# Designing a nanobody against a Planococcus DUF1878 protein

The target is a DUF1878 domain-containing protein from Planococcus.

Target sequence: MGYGESESLHEEIEKLKFHNRTLLALLGDVMEDKMREPTIHEAIVVHDLSKTELQQFTQLIRGYNGDINAFKQQAASMGPKFTNLTVTGLMQGFAGSGILSGKCEEILQSYENN

Starting nanobody, numbered sequentially along the chain: EVQLVESGGGLVQPGRSLTLSCAASGFKVEYYIMGWYRQAPGKQRELVAAIVNVIPSYADSVKGRFTISRDNAKNSIYLQMNSLRPEDTALYYCAALKIRRKNPYWGQGTQVTVSS

Folding the sequences together gives this model.
Amino acid sequence: MGYGESESLHEEIEKLKFHNRTLLALLGDVMEDKMREPTIHEAIVVHDLSKTELQQFTQLIRGYNGDINAFKQQAASMGPKFTNLTVTGLMQGFAGSGILSGKCEEILQSYENN
Amino acid sequence: EVQLVESGGGLVQPGRSLTLSCAASGFKVEYYIMGWYRQAPGKQRELVAAIVNVIPSYADSVKGRFTISRDNAKNSIYLQMNSLRPEDTALYYCAALKIRRKNPYWGQGTQVTVSS
């Protein structure tokens, strides 16, 4: 049995994720308005979204027709990372960035109410 | 109805620690921008710390000494205050801001006094 010959690929990926979140914290430290609107770019990093997942989630928002229960089921079906915290965090990021903000605000209100 | 109730304040000696709590009702803290403010007598209310999309940030005067945290299960936020100084003496307020709104909700405040 070899000891300490290499770190796993998983360990290296987790290290890079930690670096990305540390860089976000640094950005927060230099910003003047600490109670600022969230951005979609922050949310992507925080919730570990891929480009494909972002594209799929964006289309889910665009297709929202007022049926919150269907939306919640479809969002959860995107994978285990799509908890309510992730879903609402991404939509807060969209709304804070001014992207799809009307739909995002409507959906977010339904999450808060339910 | 939205309510924020701060607790954990008190009189402490310089160099000691306190933990402030803010219990929210009428909304879920994970859907709001949450922060701590403080106001010393004769001064304007100032931001101490905030959480935006799980990322904390701090006023320069408290960096490295204070830590903000959120517990969604208890619907609460906290402020761990270490290495307290007399200039940290103030009434500490919890604030909650719904995204894309102008005016936060405020708690009633909890007094922190740092004195020998």
């Amino acid at each position: 049995m070899g000891y300490g010959e290499s770190e796993s690929l998983h360990e290296e990926i987790e290290k890079l994720k930690f670096h990305n979140r540390t860089l976000l914290a640094l950005l927060g430290d230099v910003m003047e308005d600490k109670m600022r609107e969230p951005t979609i770019h922050e949310a992507i990093v925080v919730h570990d979204l891929s480009k494909t997942e972002l594209q799929q989630f964006t289309q889910l928002i665009r297709g929202y027709n007022g049926d919150i229960n269907a939306f919640k089921q479809q969002a959860a079906s995107m994978g285990p990372k799509f908890t309510n915290l992730t879903v609402t965090g991404l939509m807060q990021g969209f709304a804070g960035s001014g992207i799809l903000s009307g739909k995002c605000e409507e959906i977010l209100q339904s999450y808060e109410n339910n | 109805e939205v309510q924020l109730v701060e607790s954990g304040g008190g009189l402490v000696q310089p160099g000691r620690s306190l933990t402030l709590s803010c219990a929210a009702s009428g909304f879920k803290v994970e859907y709001y921008i949450m922060g701590w403010y403080r106001q010393a007598p004769g001064k304007q209310r100032e931001l101490v710390a905030a959480i935006v999309n799980v990322i904390p940030s701090y006023a320069d005067s408290v960096k490295g000494r204070f830590t903000i945290s959120r517990d969604n299960a208890k619907n609460s936020i906290y402020l761990q205050m270490n290495s307290l100084r007399p200039e940290d003496t103030a009434l500490y307020y919890c604030a909650a801001l719904k995204i894309r709104r102008k005016n936060p909700y405020w708690g009633q405040g909890t007094q922190v006094t740092v004195s020998s």

All structures and shifts in binding described here are computed predictions, and none has been checked by measurement.

## 1. S57Y+R100I

Problem: The binder's Ser57, in CDR2, rests on target Gly28. Its Arg100, in CDR3, forms a salt bridge with target Glu105, hydrogen bonds to Glu37 and Ala95, and touches Ser101. What does S57Y+R100I do?

Solution: The candidate scores below its parent, the starting design, which stays. It has no reliably modelled pose, and the effects of the two swaps cannot be separated.

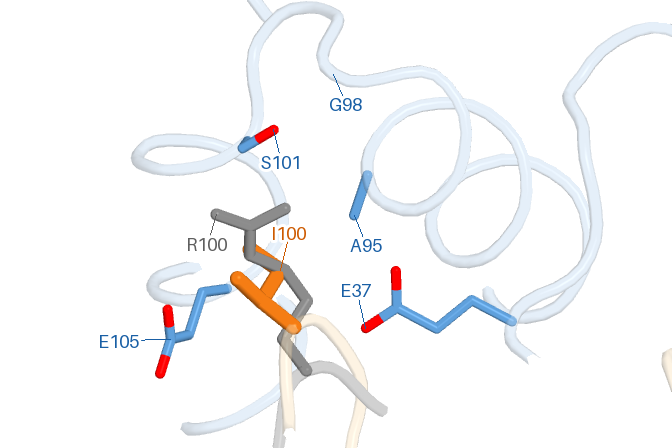
R100I near target Glu37, Ala95 and Glu105, with the old side chain gray, the new one orange and target residues blue. In every panel, a dashed line is a polar contact in that particular model; the text counts only contacts that most of the models share.

## 2. I33Y

Problem: Ile33 in CDR1 lies against target Met35 and Pro38. How does an aromatic ring fare here, in I33Y?

Solution: The swap is expected to reduce affinity and is dropped. Its contacts are uncertain, but tyrosine may be too bulky for this nonpolar spot.

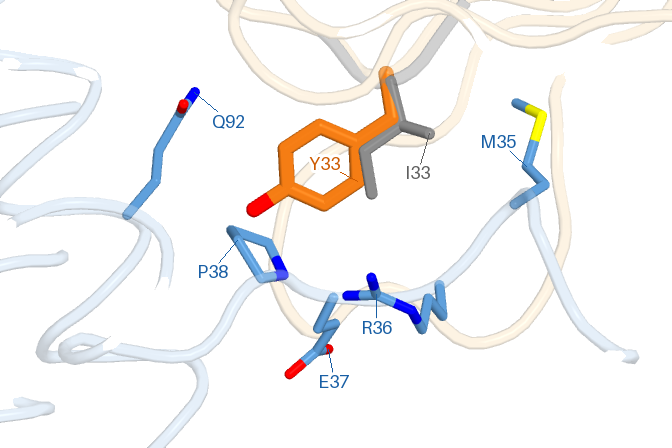
I33Y beside target Met35, Arg36, Glu37 and Pro38.

## 3. I99S

Problem: Ile99 in CDR3 touches target Pro38, Gln92 and Ala95. What follows when I99S makes it small and polar?

Solution: This candidate is predicted to bind more weakly, so the parent stands. No dependable pose emerges; serine probably gives up packing that isoleucine supplies.

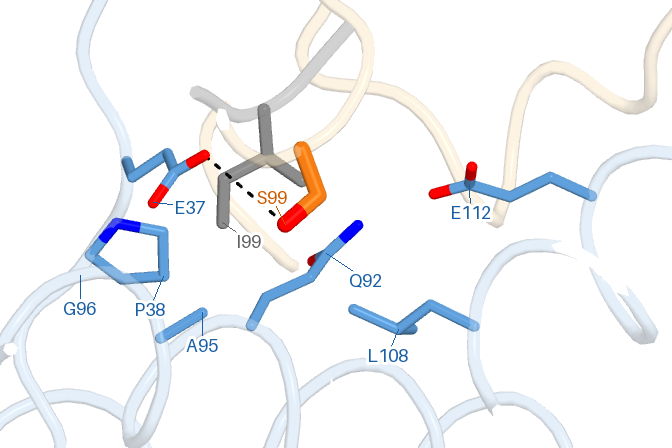
I99S among target Pro38, Gln92, Ala95 and Leu108.

## 4. V54I

Problem: Val54 in CDR2 meets Val46 on a target helix. Does the extra carbon of V54I matter?

Solution: The candidate scores about level with the parent, and valine stays. Isoleucine meets the same target valine, suggesting that either branched side chain serves.

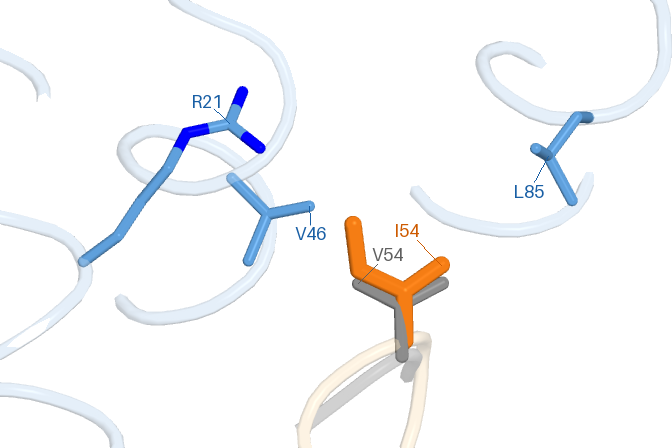
V54I with target Arg21, Val46 and Leu85.

## 5. K98T

Problem: Lys98 in CDR3 hydrogen bonds to target Gln109 and forms a salt bridge with Glu112. What is the effect of K98T?

Solution: It is predicted to diminish binding sharply, and lysine is kept. The complex cannot be placed with confidence, but short, neutral threonine presumably cannot replace lysine's reach or charge.

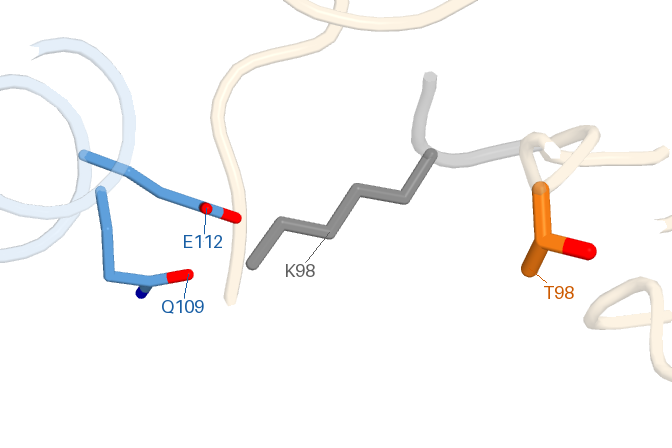
K98T laid onto the parent's pose, with target Gln109 and Glu112.

## 6. S57R+R100G

Problem: Binder Ser57 touches target Gly28, while binder Arg100 engages target Glu37, Ala95, Ser101 and Glu105. What if S57R+R100G puts an arginine into CDR2 and takes one from CDR3?

Solution: The pair is expected to enhance affinity, and this candidate becomes the parent. Arg57 forms a salt bridge with target Glu42, hydrogen bonds to the backbones of Lys34 and Arg36, and lies against Met31 and Lys34, though it sits near the like charge of Arg36. Gly100 keeps the backbone hydrogen bond to target Glu37. Elsewhere, binder Lys28 gains hydrogen bonds to target Glu112, and some CDR2 packing disappears. The new arginine's network plausibly outweighs the losses, but neither swap is tested alone.

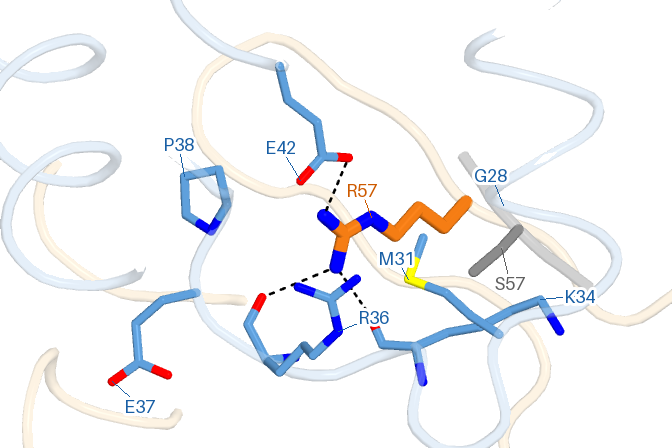
S57R with target Met31, Lys34, Arg36 and Glu42.

## 7. R57D+A96I

Problem: Binder Arg57 now links target Glu42 to the loop around Lys34, and Ala96 in CDR3 only grazes target Met35. How does R57D+A96I compare?

Solution: It scores far below the parent and is discarded, with no trustworthy pose. Aspartate may be repelled by target Glu42, isoleucine may crowd Met35, or both.

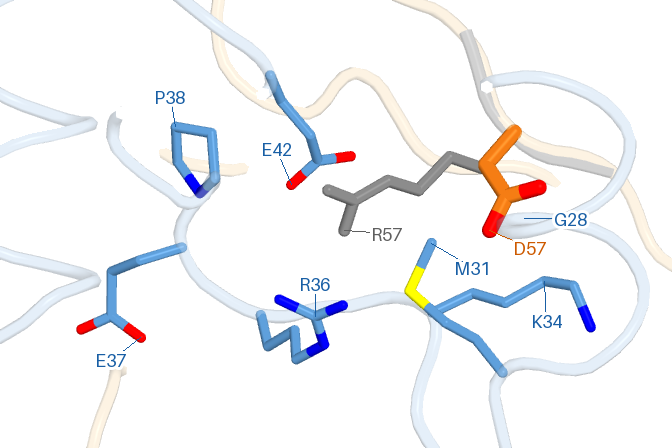
R57D laid onto the parent's pose, near target Lys34, Arg36 and Glu42.

## 8. I33L+A96W

Problem: Binder Ile33 lies along target Met35, Arg36 and Glu37, and binder Ala96 just reaches that methionine. What comes of I33L+A96W?

Solution: The swaps are expected to hurt binding badly, so the parent remains. The pose is unresolved. Both candidates that enlarge position 96 fare poorly, hinting at limited room, although each carries a second swap.

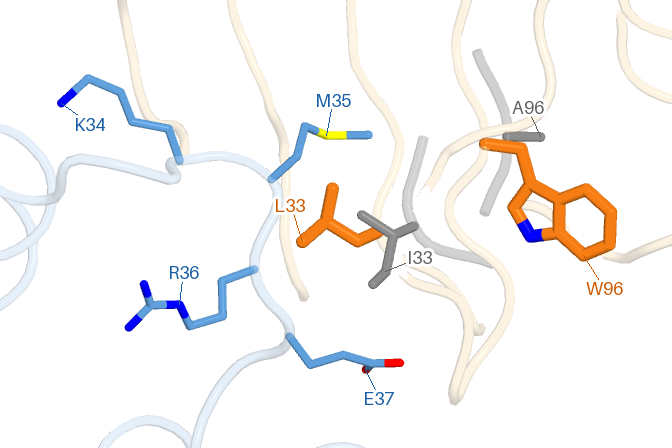
I33L+A96W beside target Lys34, Met35, Arg36 and Glu37.

## 9. N103D

Problem: Asn103 in CDR3 has no persistent contact with the target. Does giving it a negative charge, with N103D, change anything?

Solution: The swap is predicted to boost binding and is carried forward. Asp103 has no steady partner on the target either, so contacts do not explain the gain. An effect on the shape or charge of this basic loop is possible.

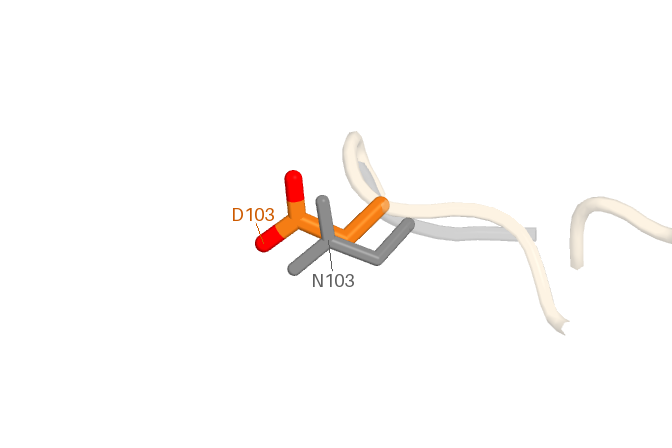
N103D, with no target residue near enough to draw.

## 10. R101G

Problem: Arg101, also in CDR3, likewise lacks a steady target contact. What happens when R101G removes its side chain?

Solution: The candidate is predicted to bind more tightly and takes over as parent. Gly101 only brushes target Glu37, which explains little. Added backbone freedom or less positive charge might suit the loop.

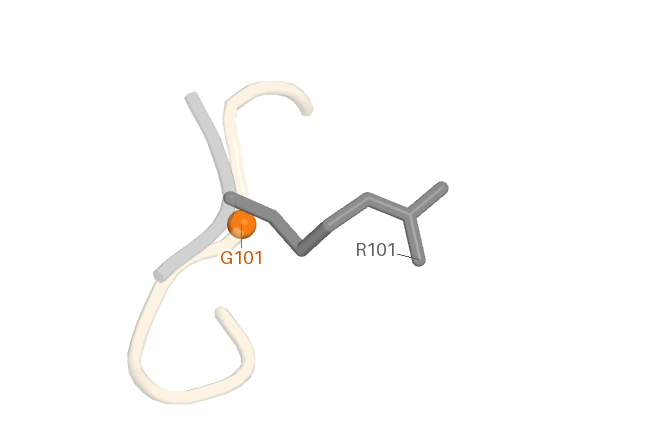
R101G, with no target residue within drawing range.

## 11. V52M

Problem: Val52 in CDR2 sits against target Pro38. What does the longer, flexible side chain of V52M bring?

Solution: Predicted binding is essentially unchanged, and valine stays. Met52 reaches target Arg36 as well as Pro38, but other contacts shift: binder Tyr37 gains a hydrogen bond to the target's Met35 backbone, for example, while binder Arg57 loses one to target Lys34. The gains and losses may cancel.

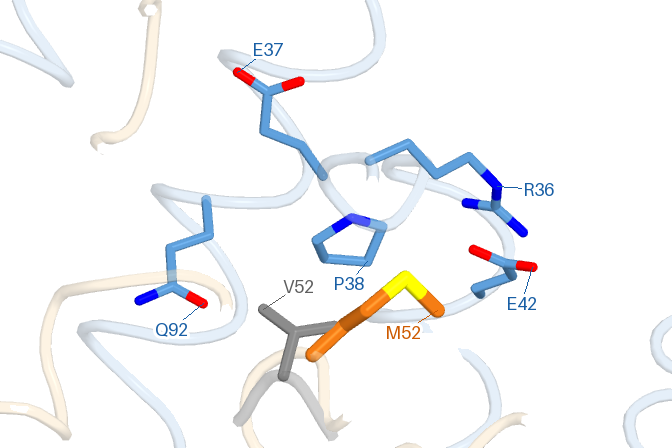
V52M near target Arg36, Pro38 and Glu42.

## 12. G35Q

Problem: The binder's Gly35, in CDR1, makes glancing contact with the target's Met35. How does adding a side chain through G35Q turn out?

Solution: It is expected to reduce affinity greatly and is not kept. Gln35 finds no lasting target contact. Binder Ile33 loses target Met35 and Arg36, and binder Lys28 loses a hydrogen bond to target Glu112. Glutamine probably intrudes on the methionine's space, and new contacts from binder Tyr32 and Asp60 seem not to compensate.

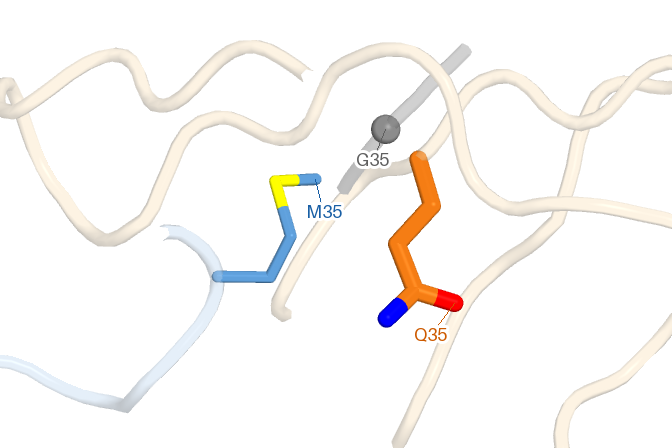
G35Q beside target Met35.

## 13. F27L+P56I

Problem: Phe27 in CDR1 skims target Glu112, and Pro56 in CDR2 holds no steady target contact. Where does F27L+P56I land?

Solution: It scores above the parent and replaces it. Neither new residue engages the target more than the old one, but binder Ile55 gains packing against target Pro38 and Glu42, while binder Arg57 leaves target Met31. Removing proline may let CDR2 settle differently, though the credit belongs to the pair.

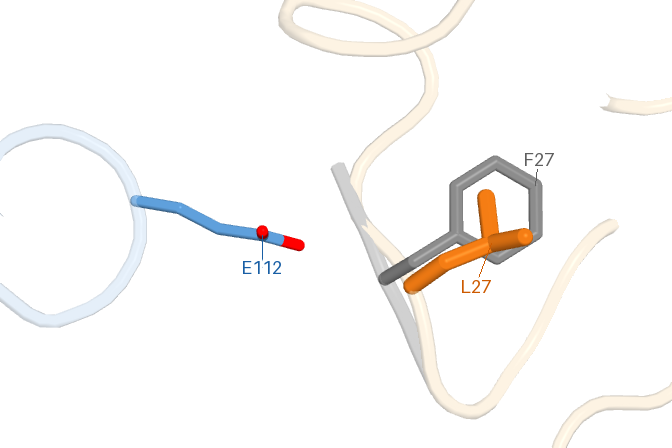
F27L beside target Glu112.

## 14. G100D

Problem: Binder Gly100 hydrogen bonds through its backbone to target Glu37. What does G100D do here?

Solution: The candidate is predicted to bind far more weakly, and glycine is retained. There is no reliable pose, but repulsion from target Glu37 and Glu105 is a reasonable inference.

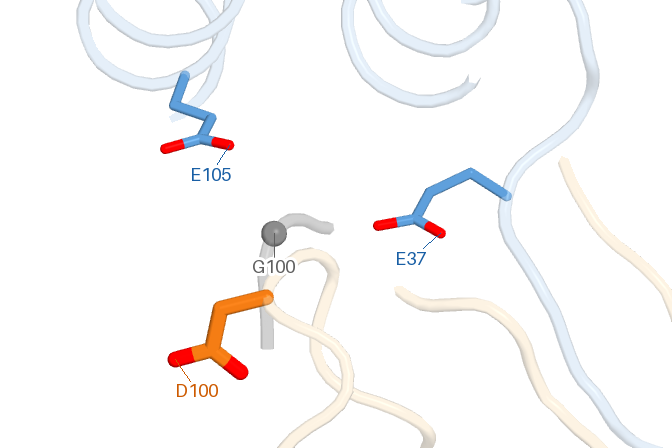
G100D laid onto the parent's pose, with target Glu37 and Glu105.

## 15. L27W+N53P

Problem: Binder Leu27 lightly touches target Glu112. Asn53 in CDR2 hydrogen bonds to target His47 and the Leu85 backbone, and rests on Gly89. What about L27W+N53P?

Solution: The pair is predicted to diminish binding severely and is set aside, its contacts uncertain. Proline cannot make asparagine's side-chain hydrogen bonds and may bend the loop, but tryptophan's bulk could also contribute.

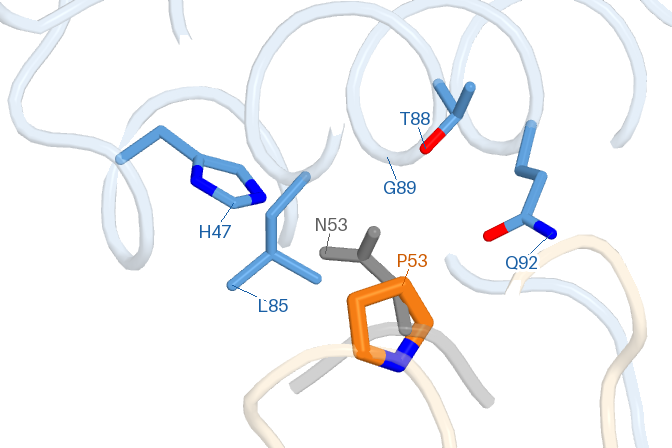
N53P among target His47, Leu85, Thr88 and Gly89.

## 16. I55L

Problem: Ile55 in CDR2 nestles against target Pro38, Glu42 and Val46. Does moving its branch point, with I55L, make a difference?

Solution: Affinity is expected to stay about the same, so the parent holds. Leucine touches the same residues, suggesting that nonpolar bulk matters more here than exact shape.

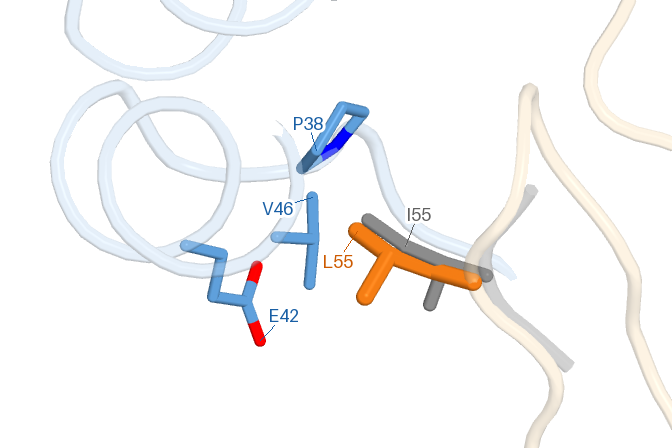
I55L against target Pro38, Glu42 and Val46.

## 17. L27F+G100R

Problem: Binder Leu27 grazes target Glu112, and binder Gly100 bonds to target Glu37. How do the starting residues fare in this parent, restored by L27F+G100R?

Solution: The reversal is expected to hurt binding and is not adopted. Arg100 regains its salt bridge with target Glu105 and its hydrogen bond to Ala95. However, Phe27 has no steady target contact, and binder Lys28 loses its hold on target Glu112. That loss may outweigh the gains, and either swap could cause it.

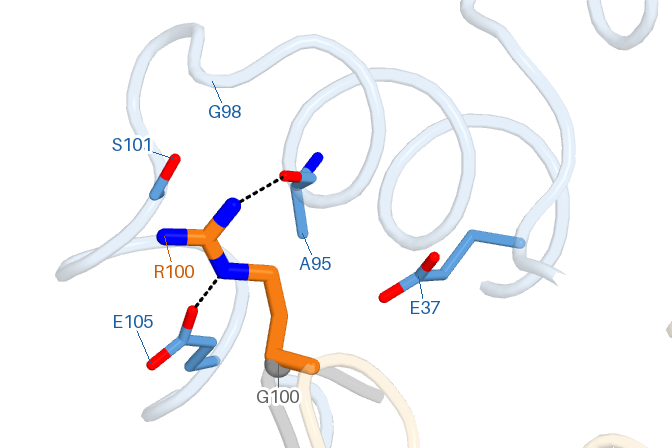
G100R near target Glu37, Ala95 and Glu105.

## What this target wants from a binder

The best design is candidate 13, which carries F27L+P56I+S57R+R100G+R101G+N103D. It is predicted to bind far more tightly than the start, with a confidently modelled interface.

Final sequence: EVQLVESGGGLVQPGRSLTLSCAASGLKVEYYIMGWYRQAPGKQRELVAAIVNVIIRYADSVKGRFTISRDNAKNSIYLQMNSLRPEDTALYYCAALKIGGKDPYWGQGTQVTVSS

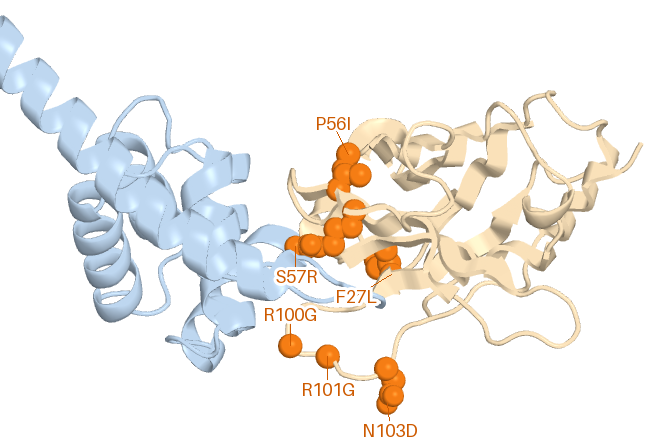
The final complex, with the target pale blue, the binder pale orange and side chains that differ from the start as orange spheres.

The predictions favor a largely nonpolar cradle for target Met35, built from binder Ile33, Tyr37, Ala95, Leu97 and Pro104, with small residues at binder positions 35 and probably 96. They also favor aliphatic side chains at binder positions 52, 54 and 55, facing target Pro38 and Val46, where conservative swaps change little. Binder Ile99 and Tyr31 add packing against the target's helices.

Around this core, the models favor positive binder residues with specific partners: Arg57 paired with target Glu42, and Lys98 reaching target Gln109 near Glu112. Binder Asn53 hydrogen bonds to target His47 and Leu85, and binder Lys28 to target Glu112. The preferred CDR3 has glycines at 100 and 101 and aspartate at 103, though contacts do not account for the latter two.

The predictions argue against tyrosine at binder position 33, glutamine at 35, threonine at 98, serine at 99 and aspartate at 100. Aspartate at 57, bulk at 96, proline at 53 and tryptophan at 27 also look unfavorable, but that evidence comes only from paired swaps.